The target is a protein from Pseudomonadota bacteria that contains a glutathione S-transferase (GST) C-terminal domain.

Its sequence is: MPVNADDRAIVRAMSALIGCDIHPLNNLRVLKRLKKMGHDQSQIDDWARHWITAGFDALETQVTRHGQGFCFGPTATLADCYLTPQLYSARRFGTDLSPYPRLLAVEARASEFEAFKAAHPSAQPDADPE

The starting binder, a 93-residue minibinder, is: SDLEEAQKYYKKISSRDGPPTIDELKELLKLLRKVAKEVSEDYYDTDMLIDFFEEDLDEVDDEDEEEEQPFLAHVLSSVNLLLQLLFEAEKRQ

Backbone model:
């Protein structure tokens, strides 16, 4: 999290777009309930995509305004930790992500970091040898 | 430290052949919550993210665990980014 209180509030608001407006409505228990109520997978996927795109529309605007490679600024914050699993979920539901180039760029940045650490553990100063 | 324990456990899971299990991920999340209480001024927001991972894992039935292996692997990858943030927060203390 940023040190500045105004910046922390922005990061918290980005995180809340996912944590309050997307994930609770697309939680696996909610989707399983929709299935038990008789909805087919196409209807459940439409439900999930609806809430994802509503939240991502707002988040894309905020990342455009405040991002410098990550959701907020040039370094990872809690907002990125909320975003990456939500993008996985979005693809699982077949969500069109073409409107969200900034969110996709953040994902690529985070995945690049993870792929580097996974592929080159001995390249890190504190890498754990096998 | 609790952070070193969490990092060591992450490395154990991530270096092992095959995807993580639900139980391994729940244990790792338990360790992360303990670290977050110690190092994060924004613990409440971190705690909510951990809750979301735990809720998703609780909804994976034992009979579905093998089918959900790609999702479990993705959860492990997502947790690594959070580990990095908690490591940075500890350094600022």
């Amino acid at each position: 999290m940023p040190v500045n209180a105004d910046d922390r509030a922005i990061v918290r608001a980005m995180s809340a777009l996912i944590g309050c407006d997307i994930h609770p409505l697309n939680n696996l228990r909610v989707l399983k309930r929709l299935k038990k109520m008789g909805h087919d997978q196409s209807q459940i996927d439409d439900w999930a995509r609806h809430w994802i795109t509503a939240g991502f529309d707002a988040l894309e605007t905020q990342v455009t305004r405040h991002g410098q490679g990550f959701c907020f600024g040039p370094t990872a914050t809690l907002a990125d930790c909320y975003l990456t699993p939500q993008l996985y979920s979005a693809r699982r539901f077949g969500t069109d992500l073409s409107p969200y180039p900034r969110l996709l760029a953040v994902e690529a940045r985070a995945s690049e970091f993870e792929a580097f650490k996974a592929a080159h553990p001995s390249a890190q100063p504190d890498a754990d040898p096998e | 430290s609790d952070l070193e324990e969490a990092q060591k456990y992450y490395k154990k899971i991530s270096s092992r052949d095959g995807p993580p299990t639900i139980d391994e991920l729940k244990e790792l999340l338990k360790l992360l919550r303990k670290v977050a209480k110690e190092v994060s001024e924004d613990y409440y927001d971190t705690d909510m993210l951990i809750d979301f991972f735990e809720e998703d894992l609780d909804e994976v039935d034992d009979e579905d665990e093998e089918e959900e292996q790609p999702f479990l692997a993705h959860v492990l990858s997502s947790v690594n980014l959070l580990l990095q943030l908690l490591f940075e927060a500890e350094k600022r203390q």

The site is largely helical. It centres on the target's stretch from A76 to R92, with the N-terminus, R8, R12, I18, H23, L28 and the segment from E107 to F113 around it. All structures and effects described here are model predictions, untested by experiment. Each mutant is compared with the parent sequence, meaning the best design up to that point.

Is the K11→T/L82→W/Q84→I mutant predicted to hold onto the target as well as the starting binder? No, it holds on less well. Binder position 11 loses a faint touch on the target's D128, W82 meets C81 as leucine did, and I84 extends its packing from the target's F113 to E114 and K117. These contacts do not explain the decline, and no single replacement can be blamed.

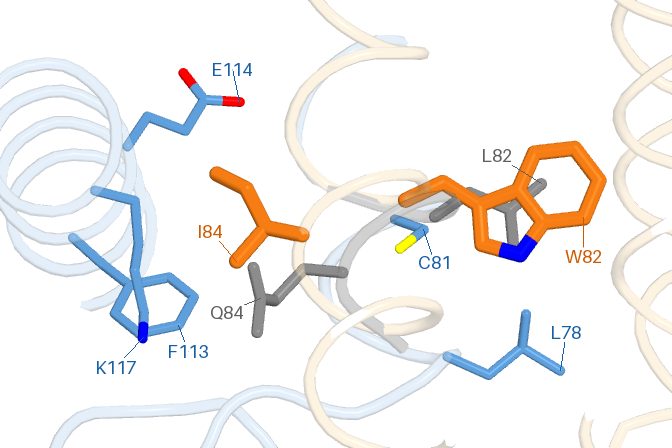
Q84→I and L82→W near the target's C81, F113, E114 and K117, with old side chains gray, new ones orange and target residues blue. In every panel, a dashed line is a polar contact in that particular model; the text goes by what most predictions agree on, which may be fewer bonds.

Is S78→A expected to increase the binder's affinity? Yes, an increase is expected. The serine, in binder helix 4, only grazes the target's T84 and P85, whereas alanine packs against P85. A small nonpolar side chain probably suits the proline ring better than a hydroxyl does, and alanine also favors helices. Other contacts rearrange, with the binder's L49 reaching the target's L78 and its F52 reaching I18. This mutant becomes the parent sequence.

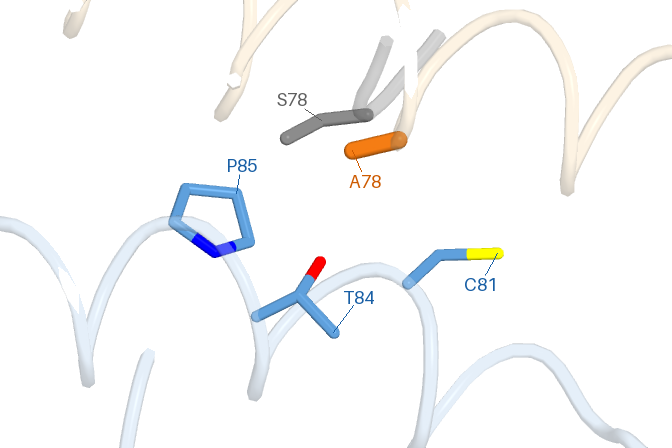
S78→A beside the target's C81, T84 and P85.

Would E63→L/S77→T bind less well than the parent sequence? Yes, weaker binding is predicted. The binder's L63 gains a contact with the target's R92, but the binder's E68 loses its salt bridge to that arginine. T77, like the serine, only brushes the target's E114. Trading a charge pair for a nonpolar contact may be the cost, though the replacements are not separated here.

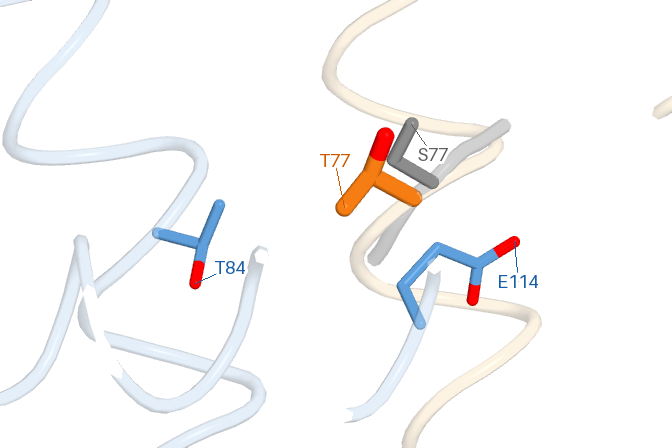
S77→T near the target's T84 and E114.

Does the modelled L81→V mutant keep its grip on the target? No, it holds on less well. The binder's leucine lies against the target's D80, C81 and F113, while valine reaches only C81. The shorter side chain probably leaves this part of the interface underfilled, so leucine stays.

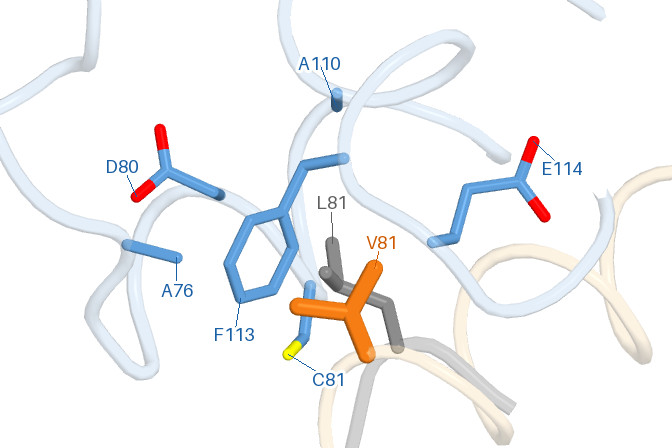
L81→V among the target's D80, C81 and F113.

Is F52→Y/F71→K/L85→I expected to raise affinity? Yes, a rise is expected. Y52, in binder helix 3, keeps the ring's contacts with the target's I18, H23 and Y82, adds P85, and hydrogen-bonds to the backbone of Y82 and Q86. K71 still lies against the target's Y88 but lacks the earlier backbone hydrogen bond, and I85 covers A76, T77 and L78 as leucine did. The tyrosine is a tempting explanation, but the pose shifts too, and the gain belongs to the set. All three enter the parent sequence.

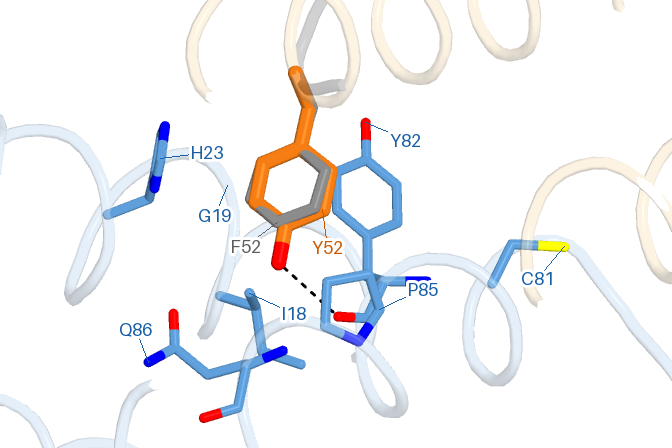
F52→Y among the target's I18, H23, Y82, P85 and Q86.

Would Y52→F/N80→M be predicted to bind less well than its parent? No, about as well. The binder's F52 loses the hydrogen bonds but retains all the ring's packing, while position 80 moves from the target's A115 to E114 and K117 in a shifted pose. The hydroxyl therefore looks dispensable, unless methionine makes up for it. The parent sequence is kept.

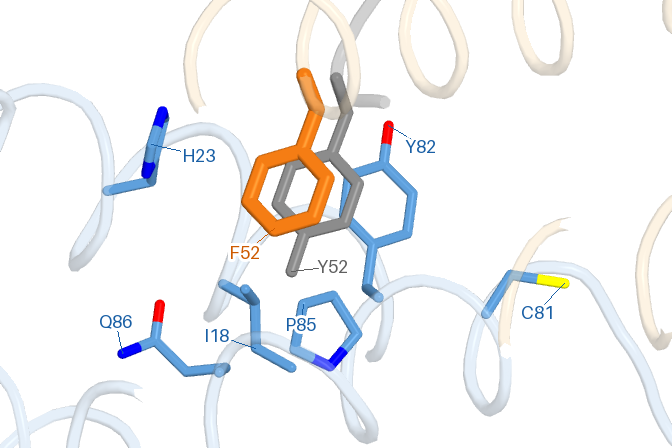
Y52→F with the target's I18, H23, Y82, P85 and Q86.

Does D42→S/E68→A/I85→M hold on as well as before in the model? No, less well. The binder's D42 gives up salt bridges with the target's R8 and R12, and E68 gives up its bridge with R92. M85 touches the same target residues as isoleucine. Removing acids that face arginines is the likeliest cause, although the methionine cannot be cleared.

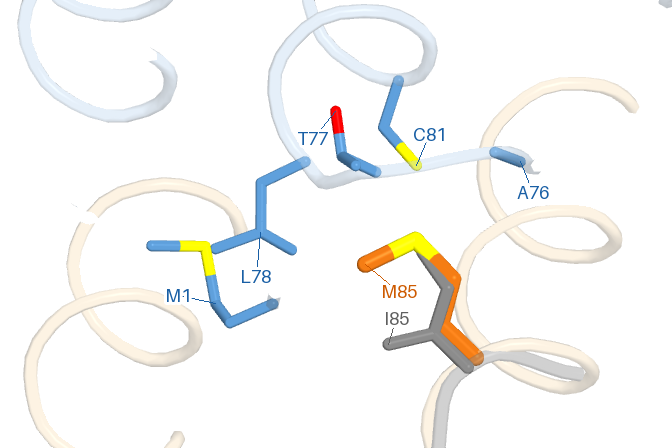
I85→M against the target's A76, T77 and L78.

Should K71→L/N80→T increase affinity? No, a decrease is expected. The binder's L71 rests on the target's Y88 as lysine did, and position 80 swaps the target's A115 for F113. The binder's L49 also loses touch with the target's L78. These modest changes offer no clear reason for the drop.

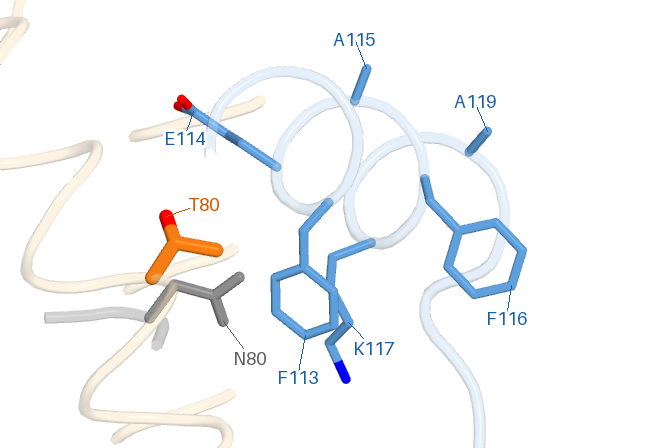
N80→T near the target's F113 and A115.

Would E68→D bind less well than the parent sequence? No, it is predicted to bind about as well. The shorter acid still forms the salt bridge with the target's R92, as the pose shifts. Charge seems to matter more than length at this binder position, and E68 is retained.

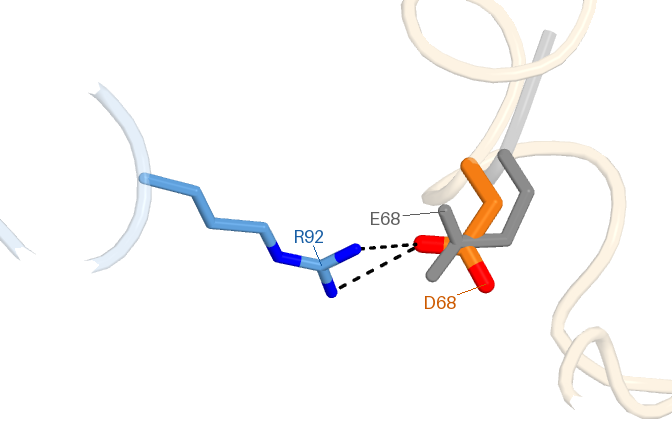
E68→D beside the target's R92.

Is the D45→R mutant predicted to hold on as well as before? Yes, just as well. The binder's salt bridge with the target's R12 gives way to an arginine resting against R12, despite their like charges. The pose shifts, and the binder's D42 loses the target's M1 and R8. The contacts do not explain this tolerance, but evidently not every salt bridge is essential. The replacement is not kept.

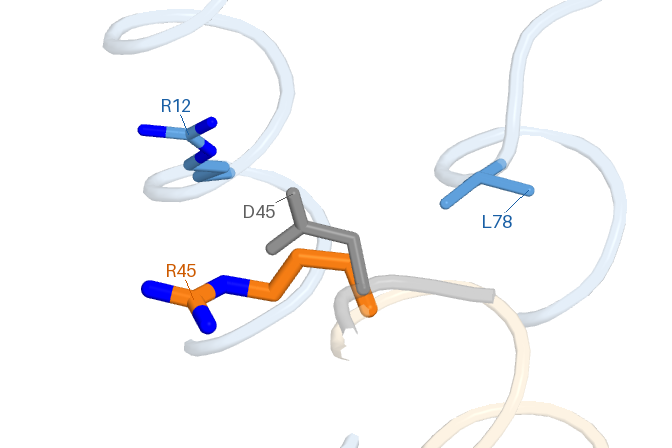
D45→R near the target's R12 and L78.

Is H74→Y/S77→T expected to increase affinity? Yes, an increase is expected. The binder's histidine touches only the target's Y88, whereas tyrosine spreads across T84, P85 and Y88 and hydrogen-bonds to R91 and E107. A larger ring with a polar tip plausibly suits this mix of nonpolar surface and charged neighbors. Position 77 moves from the target's F116 to T84 and A110, and the binder's E41 gains a salt bridge with R8. S77→T also appeared in a weaker mutant, so its own contribution is uncertain. Both replacements join the parent sequence.

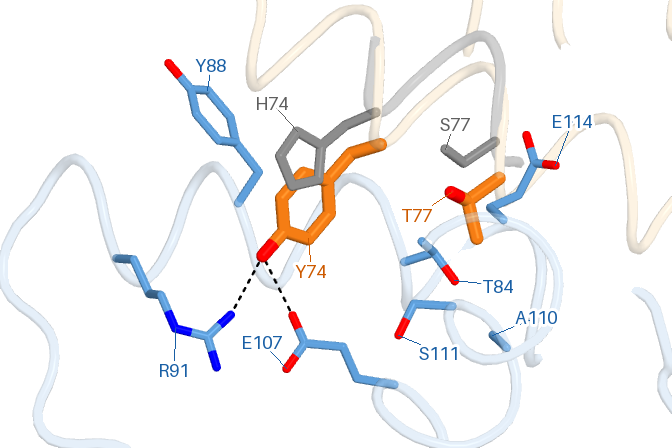
H74→Y and S77→T among the target's T84, Y88, R91, E107 and A110.

Would D47→N/D62→E weaken predicted binding? No, it stays about the same. Neither binder position touches the target consistently, before or after. The binder's N80 and Q84 settle against the target's F113 without evident benefit, and the parent sequence stands.

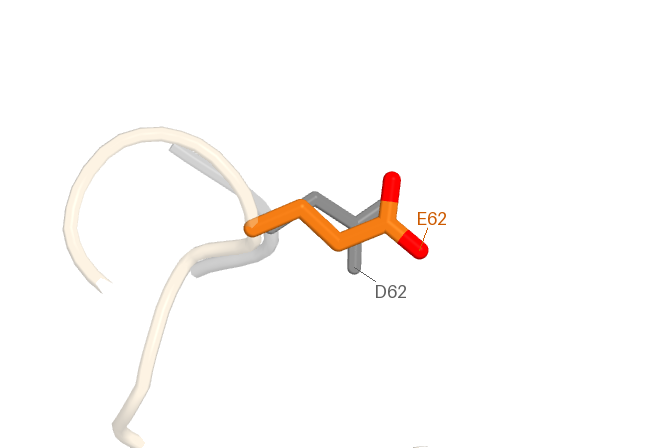
D62→E, with no target residue close enough to be drawn.

Does K26→R/D62→E hold on as well as the parent in the model? Yes, just as well. Binder position 26 remains out of contact. In a shifted pose, E62 reaches the target's L28 and forms a salt bridge with K32. These additions bring no net gain, perhaps because they sit at the exposed rim, and neither replacement is adopted.

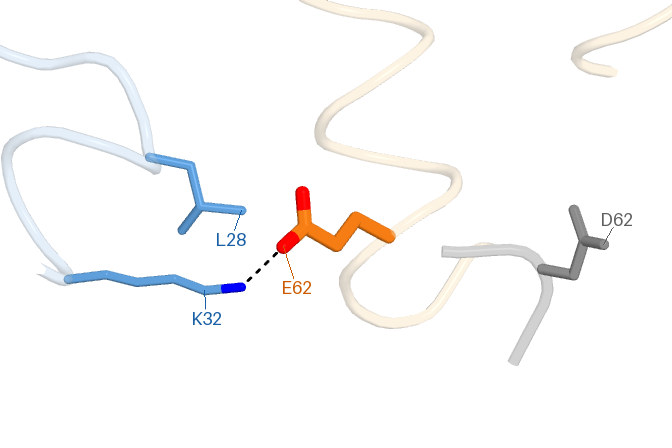
D62→E near the target's L28 and K32, with the old binder laid onto the new pose.

Is E55→D/D62→E expected to improve affinity? No, no change is expected. The binder's shorter D55 keeps the hydrogen bond to the target's H23 but no longer packs against it, and E62 makes no lasting contact. Either acid appears able to serve the histidine. The parent sequence is unchanged.

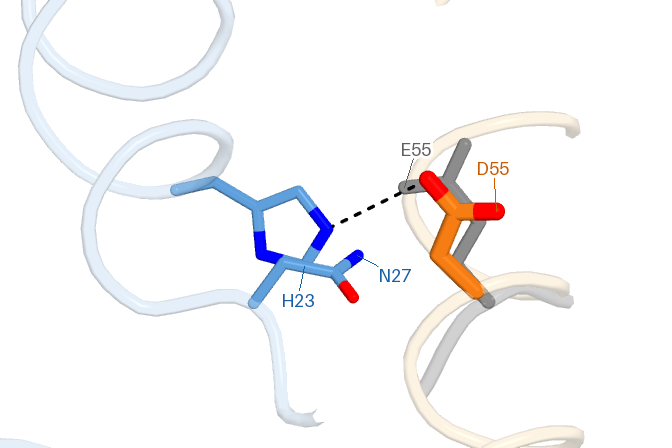
E55→D beside the target's H23 and N27.

Would D62→E alone bind less well than the parent sequence? No, about as well, the model predicts. Neither acid engages the target steadily here, which suggests that the bridge to the target's K32 depends on that one shifted pose. The binder keeps D62.

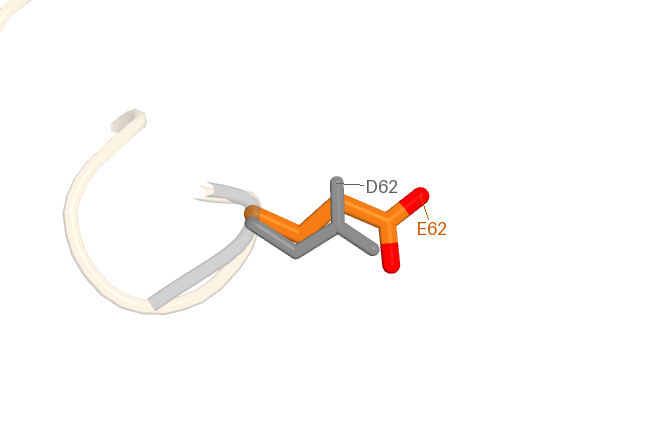
D62→E, with no target residue near enough to show.

Is L49→V/N80→T/F87→N predicted to hold on as well as before? Yes, just as well. The binder's V49 preserves the packing on the target's C81 and Y82 and the backbone hydrogen bond to Y82. T80 lies against the target's F113, E114 and K117, while position 87 stays clear of the interface. N80→T is thus tolerated here, which hints that K71→L caused the earlier drop, although the parents differ. None of these is carried forward.

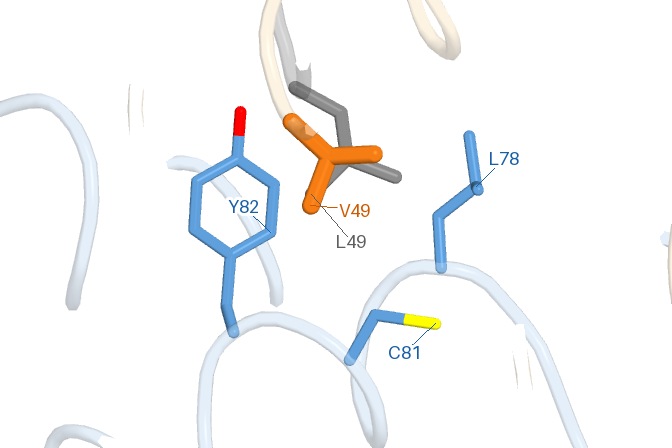
L49→V near the target's L78, C81 and Y82.

Should M48→A/D62→E/E66→K raise affinity? No, no change is expected. Binder position 48 only skims the target's Y82 as either methionine or alanine, and positions 62 and 66 have no persistent partner. That probably explains why both a truncation and a charge reversal pass unnoticed. The parent sequence remains.

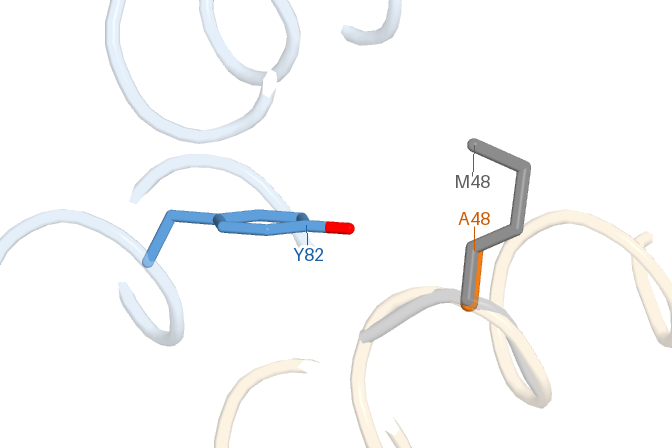
M48→A beside the target's Y82.

Would L49→V by itself bind less well than the parent sequence? No, it is predicted to bind about as well. Valine keeps the contacts with the target's C81 and Y82, including the backbone hydrogen bond. Unlike binder position 81, this position seems not to need leucine's reach. With no gain from the change, L49 stays.

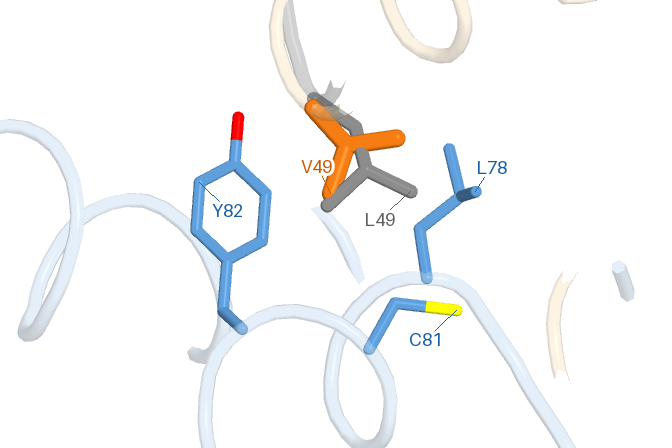
L49→V against the target's C81 and Y82.

The best design overall carries F52→Y/F71→K/H74→Y/S77→T/S78→A/L85→I. It is predicted to bind far better than the starting binder, and its interface is modelled with confidence.

Its sequence is: SDLEEAQKYYKKISSRDGPPTIDELKELLKLLRKVAKEVSEDYYDTDMLIDYFEEDLDEVDDEDEEEEQPKLAYVLTAVNLLLQILFEAEKRQ

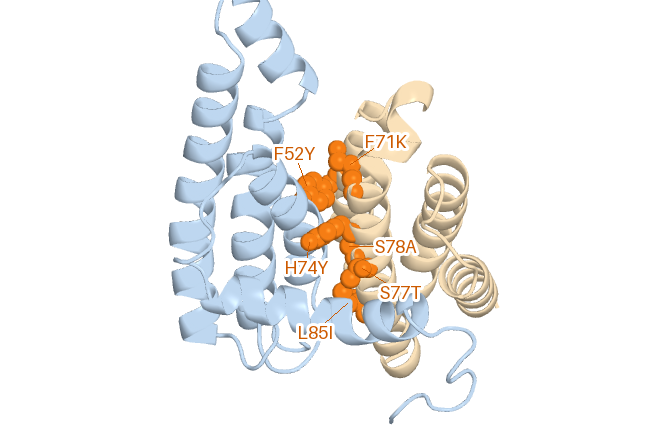
The whole final complex, with the target pale blue, the binder pale orange and side chains that differ from the start as orange spheres.

What does this target want from a binder? The predictions favor close, mostly nonpolar packing by binder helices 3 and 4 along the target's A76 to Y88. The clearest evidence is for a small alanine at binder position 78, against the target's P85, and for leucine rather than valine at 81. Around these, the best design has leucine at 49, where valine also serves, phenylalanine at 53 and isoleucine at 85. It places an aromatic ring at 52 between the target's I18, H23, Y82 and P85, with no demonstrated need for the hydroxyl. Tyrosine at binder position 74, reaching the target's R91 and E107, is favored together with threonine at 77.

At the edges, the predictions favor keeping an acid at binder position 68 for the target's R92, an acid at 55 for H23, and probably D42 for R8. They argue against shortening the binder's L81, restoring serine at 78, or removing the acids at 42 and 68 together, and they cast some doubt on leucine at 71. Extra contacts near the target's K32 or F113 to K117, and changes to binder residues away from the interface, show no predicted benefit.